Nanobody design against a sigma factor 70 region 4 domain

A helical surface that mixes charged and nonpolar side chains poses a chemical problem: a binder has to cover the greasy patches without burying charges that have no partner. The target here offers such a surface. It is an RNA polymerase sigma factor 70 region 4 type 2 domain-containing protein from Planctomycetota, possibly just one domain of it, and the binder is a nanobody. All structures and outcomes come from computational predictions, with nothing measured.

Target sequence: MNFEAKEGFAGTDAAEQKYKTLKMAIVSLTPFDRNVLQLRWADNLSRHETASVLSRDPASVLAAENRLRSWMRERIKVAELALI

Starting nanobody: QVQLVESGGGSVQAGGSLRLSCAASGRSISLYNVAWFRQAPGKERENVAVIERLINDTYYAESVKGRFTISRDNAKNTVYLQMNSLKPEDTAVYYCAARRVYTDLLTQPEAYDYWGQGTQVTVSS

Backbone model:
């Protein structure tokens, strides 16, 4: 019998392609936006903590957050379409 | 804040393999972009490999591409450099280095804030 695990998990061509697409999208971000993504959401720093780490205004961090929210919405929409 | 200690260096004959370890303490290695550099006598310190922290994107110097592999194990708080098909020109002191903030200059030693003490690798013909 097939020992194929049915797993909405790793190891499918679709999952691998989605990861490559996300990686390419992240490398397309400016260094500043990529850092804001990392510090705000991967590291859970506050906006002010993020601004302090990057030596920038909290307003600049907020602007990057707004760009990133739009960017993330578009990535989710693209990923949903790829599953059709 | 983060302390880095390299290990796994030693002497090996050409064609051999070594795995270097960069063990972090004080902070999680997952917070940092990590690179390996090496310095042979009389030469400037040069980048060997980089692993980017957010998406684990990797970069390799052309001289080691296909032979060396950088990887990260967050559970062991360690970054590795697997070195295969070693050549005499790989002989150097190998250093690991860490930087939290991403930059396009992660191959430059000046980008890094935290450094290990180095481990000697010697490859004899």
């Amino acid at each position: 019998m097939n020992f194929e695990a049915k797993e909405g998990f790793a190891g499918t061509d679709a999952a691998e392609q989605k990861y490559k697409t996300l990686k390419m999208a992240i490398v397309s971000l400016t260094p500043f936006d990529r850092n804001v993504l990392q510090l705000r959401w991967a590291d859970n720093l506050s906006r002010h903590e993020t601004a302090s780490v990057l030596s920038r205004d909290p307003a600049s961090v907020l602007a990057a957050e707004n760009r990133l929210r739009s960017w993330m919405r578009e990535r989710i929409k693209v990923a949903e379409l790829a599953l059709i | 804040q983060v302390q880095l200690v390299e290990s796994g260096g030693g002497s090996v004959q050409a064609g051999g393999s070594l795995r270097l370890s960069c063990a972090a303490s004080g902070r999680s290695i997952s917070l940092y972009n990590v690179a390996w550099f090496r310095q042979a006598p009389g030469k400037e310190r040069e980048n060997v490999a980089v692993i980017e922290r957010l998406i684990n994107d990797t970069y390799y110097a052309e001289s080691v591409k296909g032979r060396f592999t950088i990887s990260r194990d967050n559970a062991k708080n360690t970054v590795y450099l697997q070195m295969n098909s070693l050549k005499p020109e790989d002989t150097a002191v190998y250093y690991c280095a860490a930087r939290r903030v991403y930059t396009d200059l992660l191959t430059q030693p000046e980008a890094y804030d935290y450094w290990g003490q180095g481990t000697q690798v010697t490859v004899s013909s």

Numbering runs sequentially along each chain rather than following an antibody scheme. In the starting CDR2 loop, E52, R53 and D57 form salt bridges with target R34, D43 and K23, respectively. R53 also rests against target Q38, L54 against R34, and I55 against K23 and I26. In CDR3, R100 pairs with target D43, V101 touches target L54, and Y102 lies against target P31 and R34. Mutations always refer to the nanobody, and each variant is compared with the template, the best design so far.

R100H+Y102S greatly reduces predicted binding. In the template, R100 adds a backbone hydrogen bond with target Q38 to its salt bridge, and Y102 makes one with target N35. Histidine is mostly neutral and serine has no ring to pack, so either could be costly. The model cannot place this variant reliably, leaving its contacts unknown.

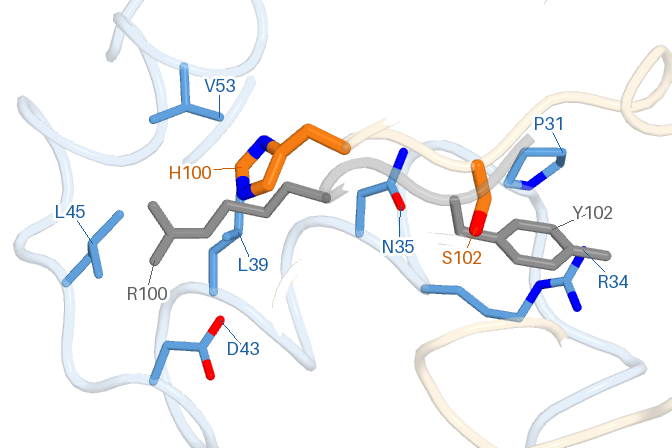
R100H+Y102S near target R34, N35 and D43, with old side chains gray, new ones orange and target residues blue. The close-ups each come from a single predicted structure, whose polar contacts are dashed; some don't hold up in repeat predictions, and the text doesn't count them.

With I55Q+Y102F, predicted binding is reduced. Glutamine puts a polar amide where isoleucine packs against target K23 and I26, while phenylalanine removes the tyrosine hydroxyl. No dependable pose emerges, and the two effects cannot be separated.

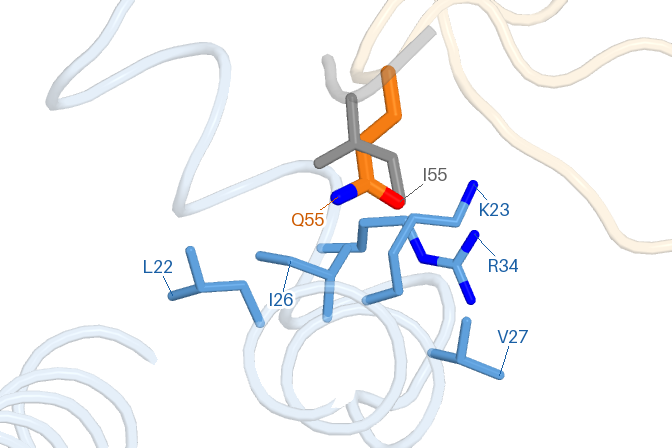
I55Q beside target K23, I26 and V27.

I55V+D57R improves predicted binding. The smaller valine keeps target K23 and I26 and adds V27. Position 57 gives up its salt bridge with K23 and also packs on V27, although this brings arginine near the positive target R34. R100 loses its backbone bond to Q38. Covering V27 may outweigh these costs, but neither mutation can be credited alone. Both enter the template.

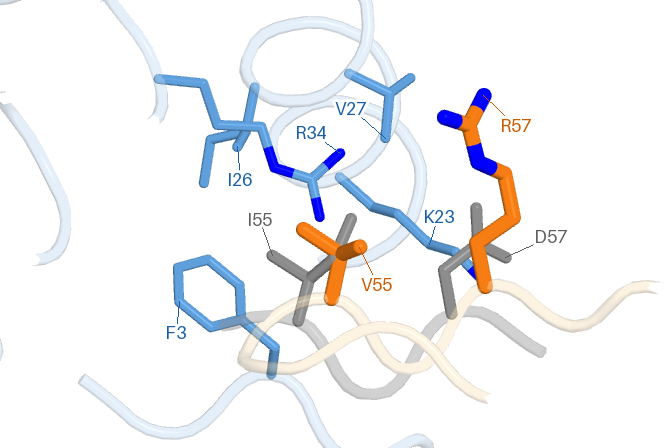
I55V+D57R with target K23, I26, V27 and R34.

N56Y reduces predicted binding. The asparagine only grazes target K23, and the tyrosine only grazes target Y19. The larger ring finds no substantial packing, though such faint contacts do not explain the loss.

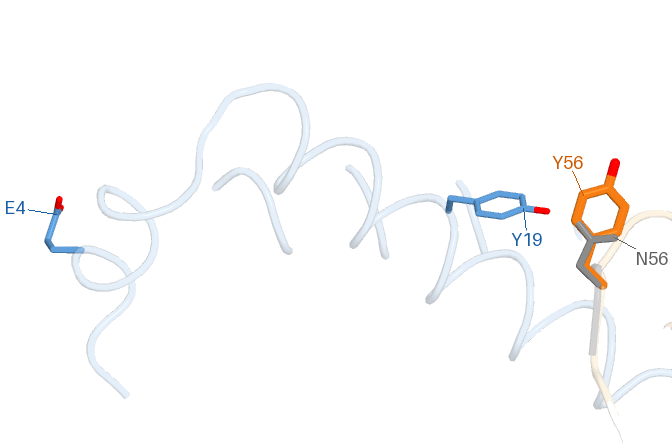
N56Y with target E4 and Y19.

For L54W, predicted binding is reduced. The nanobody's leucine, which in this template rests on target Q38, becomes a tryptophan touching I26 and L37 as well. More contact need not mean a better fit, and the rigid ring may be too bulky here.

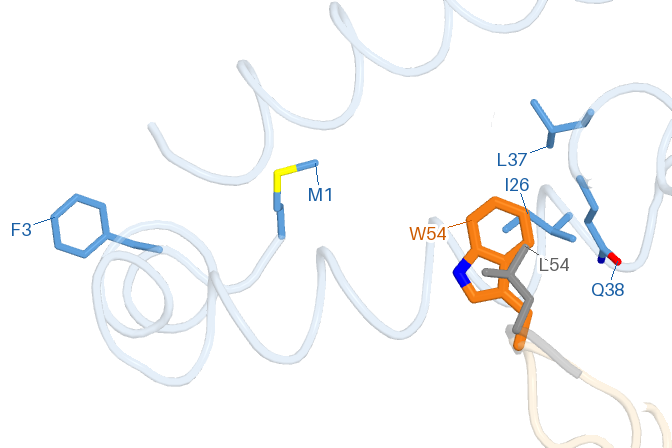
L54W among target I26, L37 and Q38.

R100Y improves predicted binding. Arginine packs on target L39 and forms a salt bridge with D43. Tyrosine keeps L39, packs against and hydrogen bonds to D43, and reaches target V53. A ring with a polar tip plausibly suits this spot, where nonpolar residues adjoin an acid, and nanobody R53 still supplies a countercharge. Y100 is carried forward.

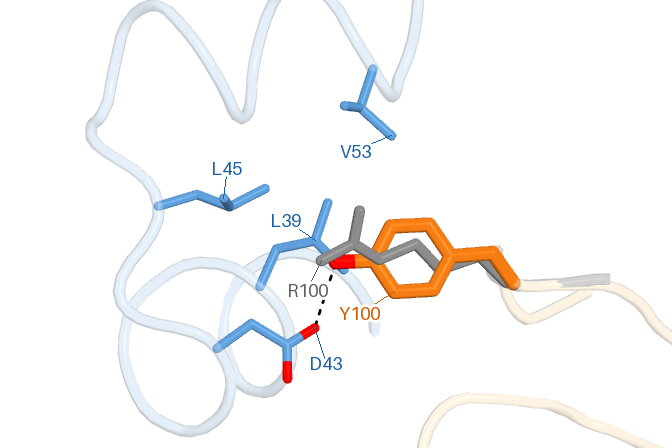
R100Y with target L39, D43 and V53.

R57P reduces predicted binding sharply. Arginine lies against target V27, whereas proline makes no lasting contact. Nanobody L54 also leaves target Q38, though Y100 gains a backbone bond to it. Proline restricts the backbone, so it may disturb CDR2 beyond its own position.

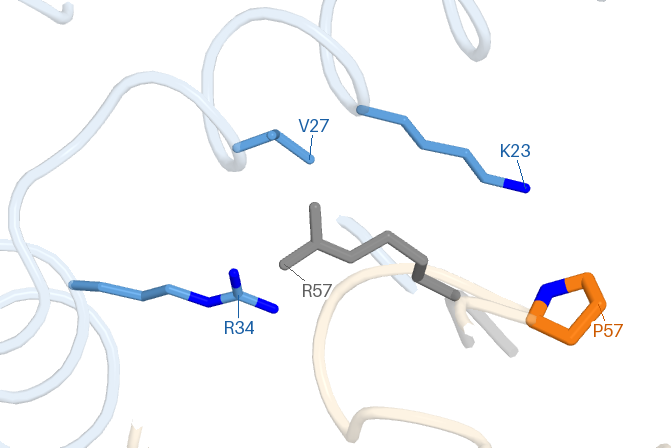
R57P near target K23, V27 and R34.

After V101H, predicted binding is greatly reduced. The valine makes a nonpolar contact with target L54, for which a larger, polar imidazole is probably a poor substitute. The variant's pose is too uncertain to confirm this.

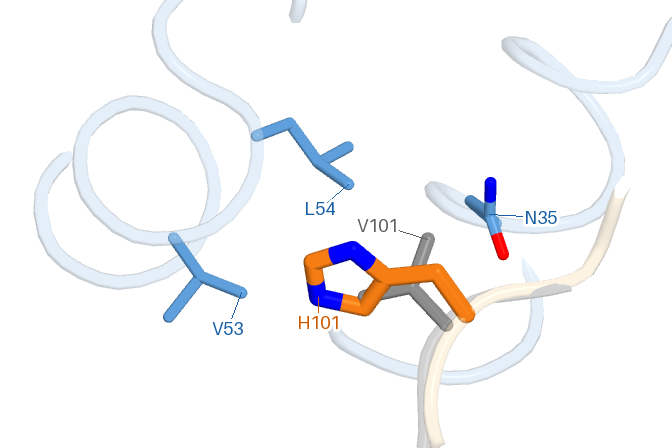
V101H beside target N35, V53 and L54.

R57V reduces predicted binding. The valine packs on target K23 instead of V27, and the pose shifts, with nanobody L54 gaining target I26 and V55 losing V27. Removing the like charge near R34 apparently does not make up for uncovering V27.

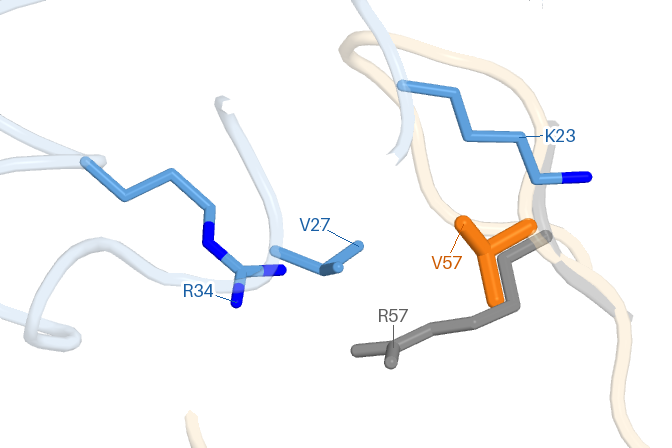
R57V with target K23, V27 and R34.

Reversing the charge with R57E leaves predicted binding reduced. Glutamate packs on target K23 and V27 and forms a salt bridge with K23, while nanobody L54 gains target R34. This looks attractive, but V55 again loses V27. Arginine may help by holding the loop where V55 packs well.

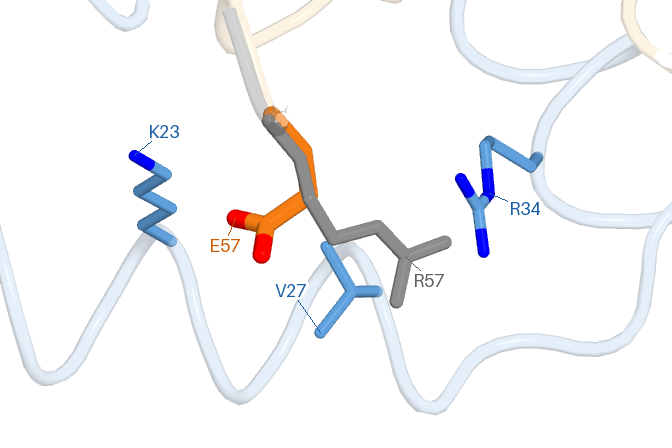
R57E near target K23, V27 and R34.

With L54I, predicted binding is improved. Both isomers pack on target Q38, so the contacts offer no explanation. Isoleucine branches closer to the backbone, which could subtly refine the fit or steady the loop. I54 joins the template.

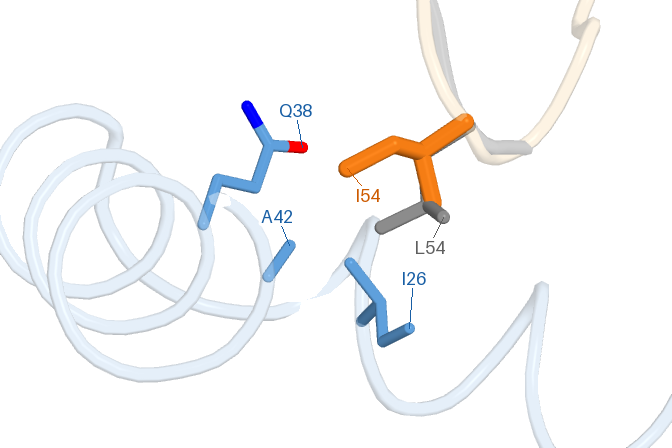
L54I beside target I26, Q38 and A42.

E52D greatly reduces predicted binding. The salt bridge with target R34 survives, but the surroundings change: I54 gains target I26 and R34, while Y100 gains a backbone bond to Q38 and loses target V53. Aspartate is one methylene shorter, so keeping the bridge may pull the nanobody into a less favorable position.

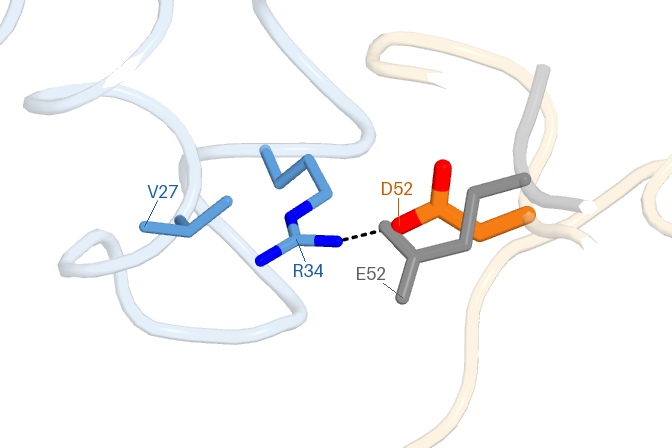
E52D with target V27 and R34.

For E52D+V101S, predicted binding is far lower. The acid facing target R34 is shortened, and a small polar serine replaces the valine on target L54. The pose is unresolved. Since E52D is costly by itself, the effect of serine remains unknown.

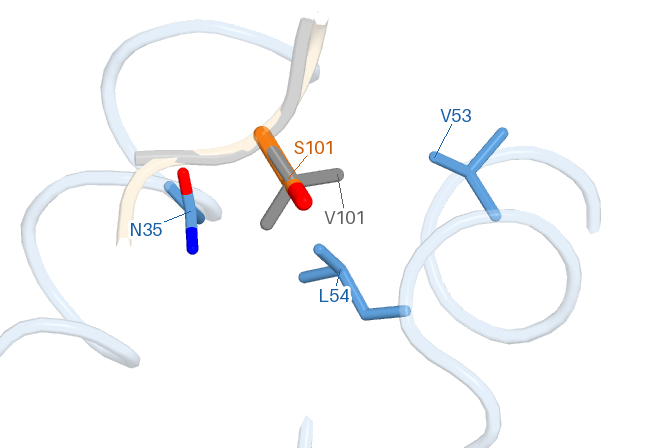
V101S near target N35, V53 and L54.

Y102L brings a large reduction in predicted binding. Tyrosine packs on target P31 and R34, and its backbone bonds to N35. Leucine could in principle keep a backbone bond, but the model finds no reliable arrangement. This suggests that the flat ring, well suited to lying against proline and arginine, helps anchor CDR3.

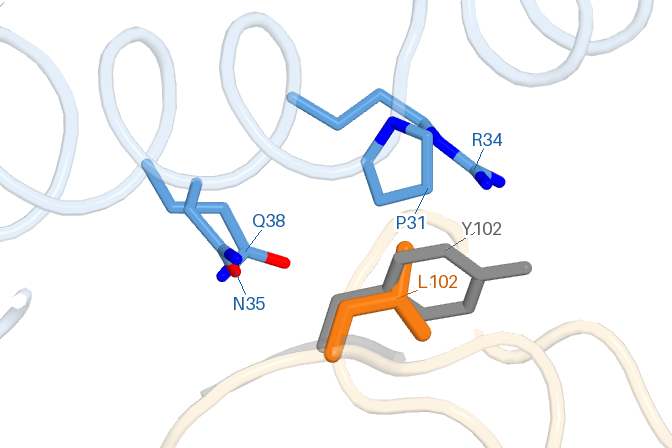
Y102L among target P31, R34, N35 and Q38.

V55I+Y102W reduces predicted binding. Tryptophan preserves the tyrosine's contacts with target P31, R34 and N35. Isoleucine keeps K23 and I26 and gains R34 and a backbone bond to target Y19, but loses V27. That loss echoes R57V and R57E, although the larger ring could also be responsible.

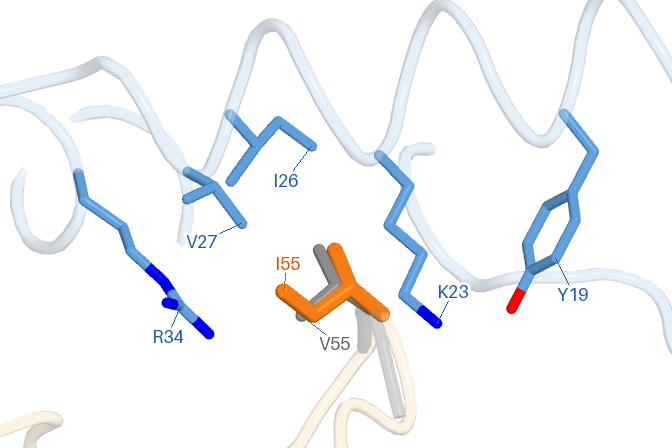
V55I with target Y19, K23, I26, V27 and R34.

With R57L+Y102S, predicted binding is greatly reduced. The variant replaces both the arginine on target V27 and the ring on P31 and R34, and no trustworthy pose results. Other substitutions at each position are unfavorable alone, so both may contribute.

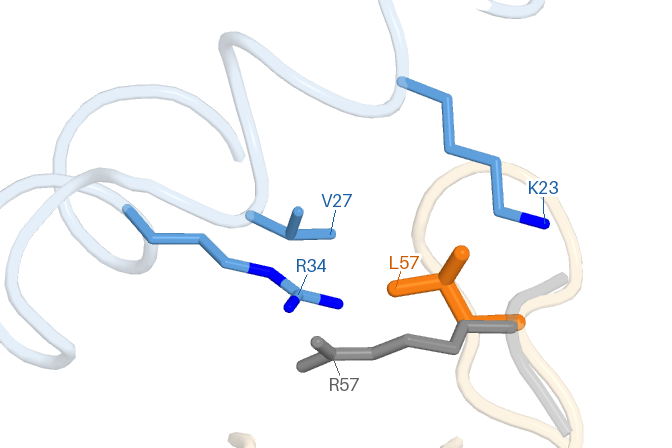
R57L near target K23, V27 and R34, with the variant superimposed on the earlier design's pose.

The best design overall carries L54I+I55V+D57R+R100Y. Its predicted binding is greatly improved over the start, and its interface is modelled with confidence.

Final nanobody: QVQLVESGGGSVQAGGSLRLSCAASGRSISLYNVAWFRQAPGKERENVAVIERIVNRTYYAESVKGRFTISRDNAKNTVYLQMNSLKPEDTAVYYCAARYVYTDLLTQPEAYDYWGQGTQVTVSS

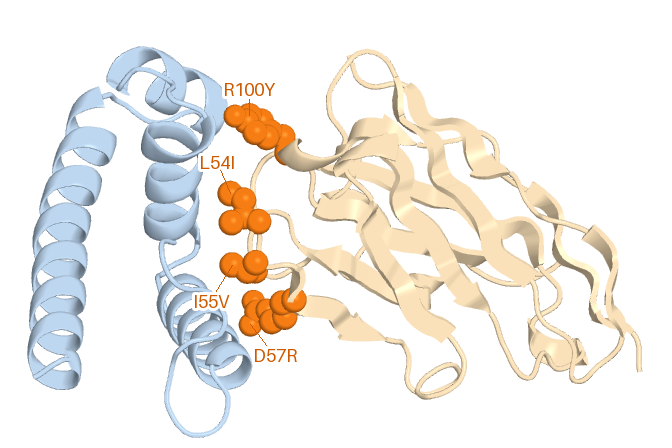
The whole final complex, with the target pale blue, the nanobody pale orange and side chains that differ from the start as orange spheres.

The predictions favor a binder whose CDR2 combines a full-length glutamate at 52, paired with target R34, with compact branched side chains: isoleucine at 54 on target Q38, and valine at 55 across K23, I26 and V27. Arginine at 57 also covers V27 and is preferred despite the nearby positive charge. Arginine at 53 pairs with target D43, though no alternative is tested. In CDR3, the predictions favor tyrosine at 100 spanning target L39, D43 and V53, valine at 101 against target L54, and tyrosine at 102 on P31 and R34 with its backbone bonded to N35.

They disfavor aspartate at 52, tryptophan at 54, tyrosine at 56, proline, valine or glutamate at 57, histidine at 101 and loss of the ring at 102. On this surface, well-fitted packing appears to matter more for predicted binding than extra contacts or salt bridges.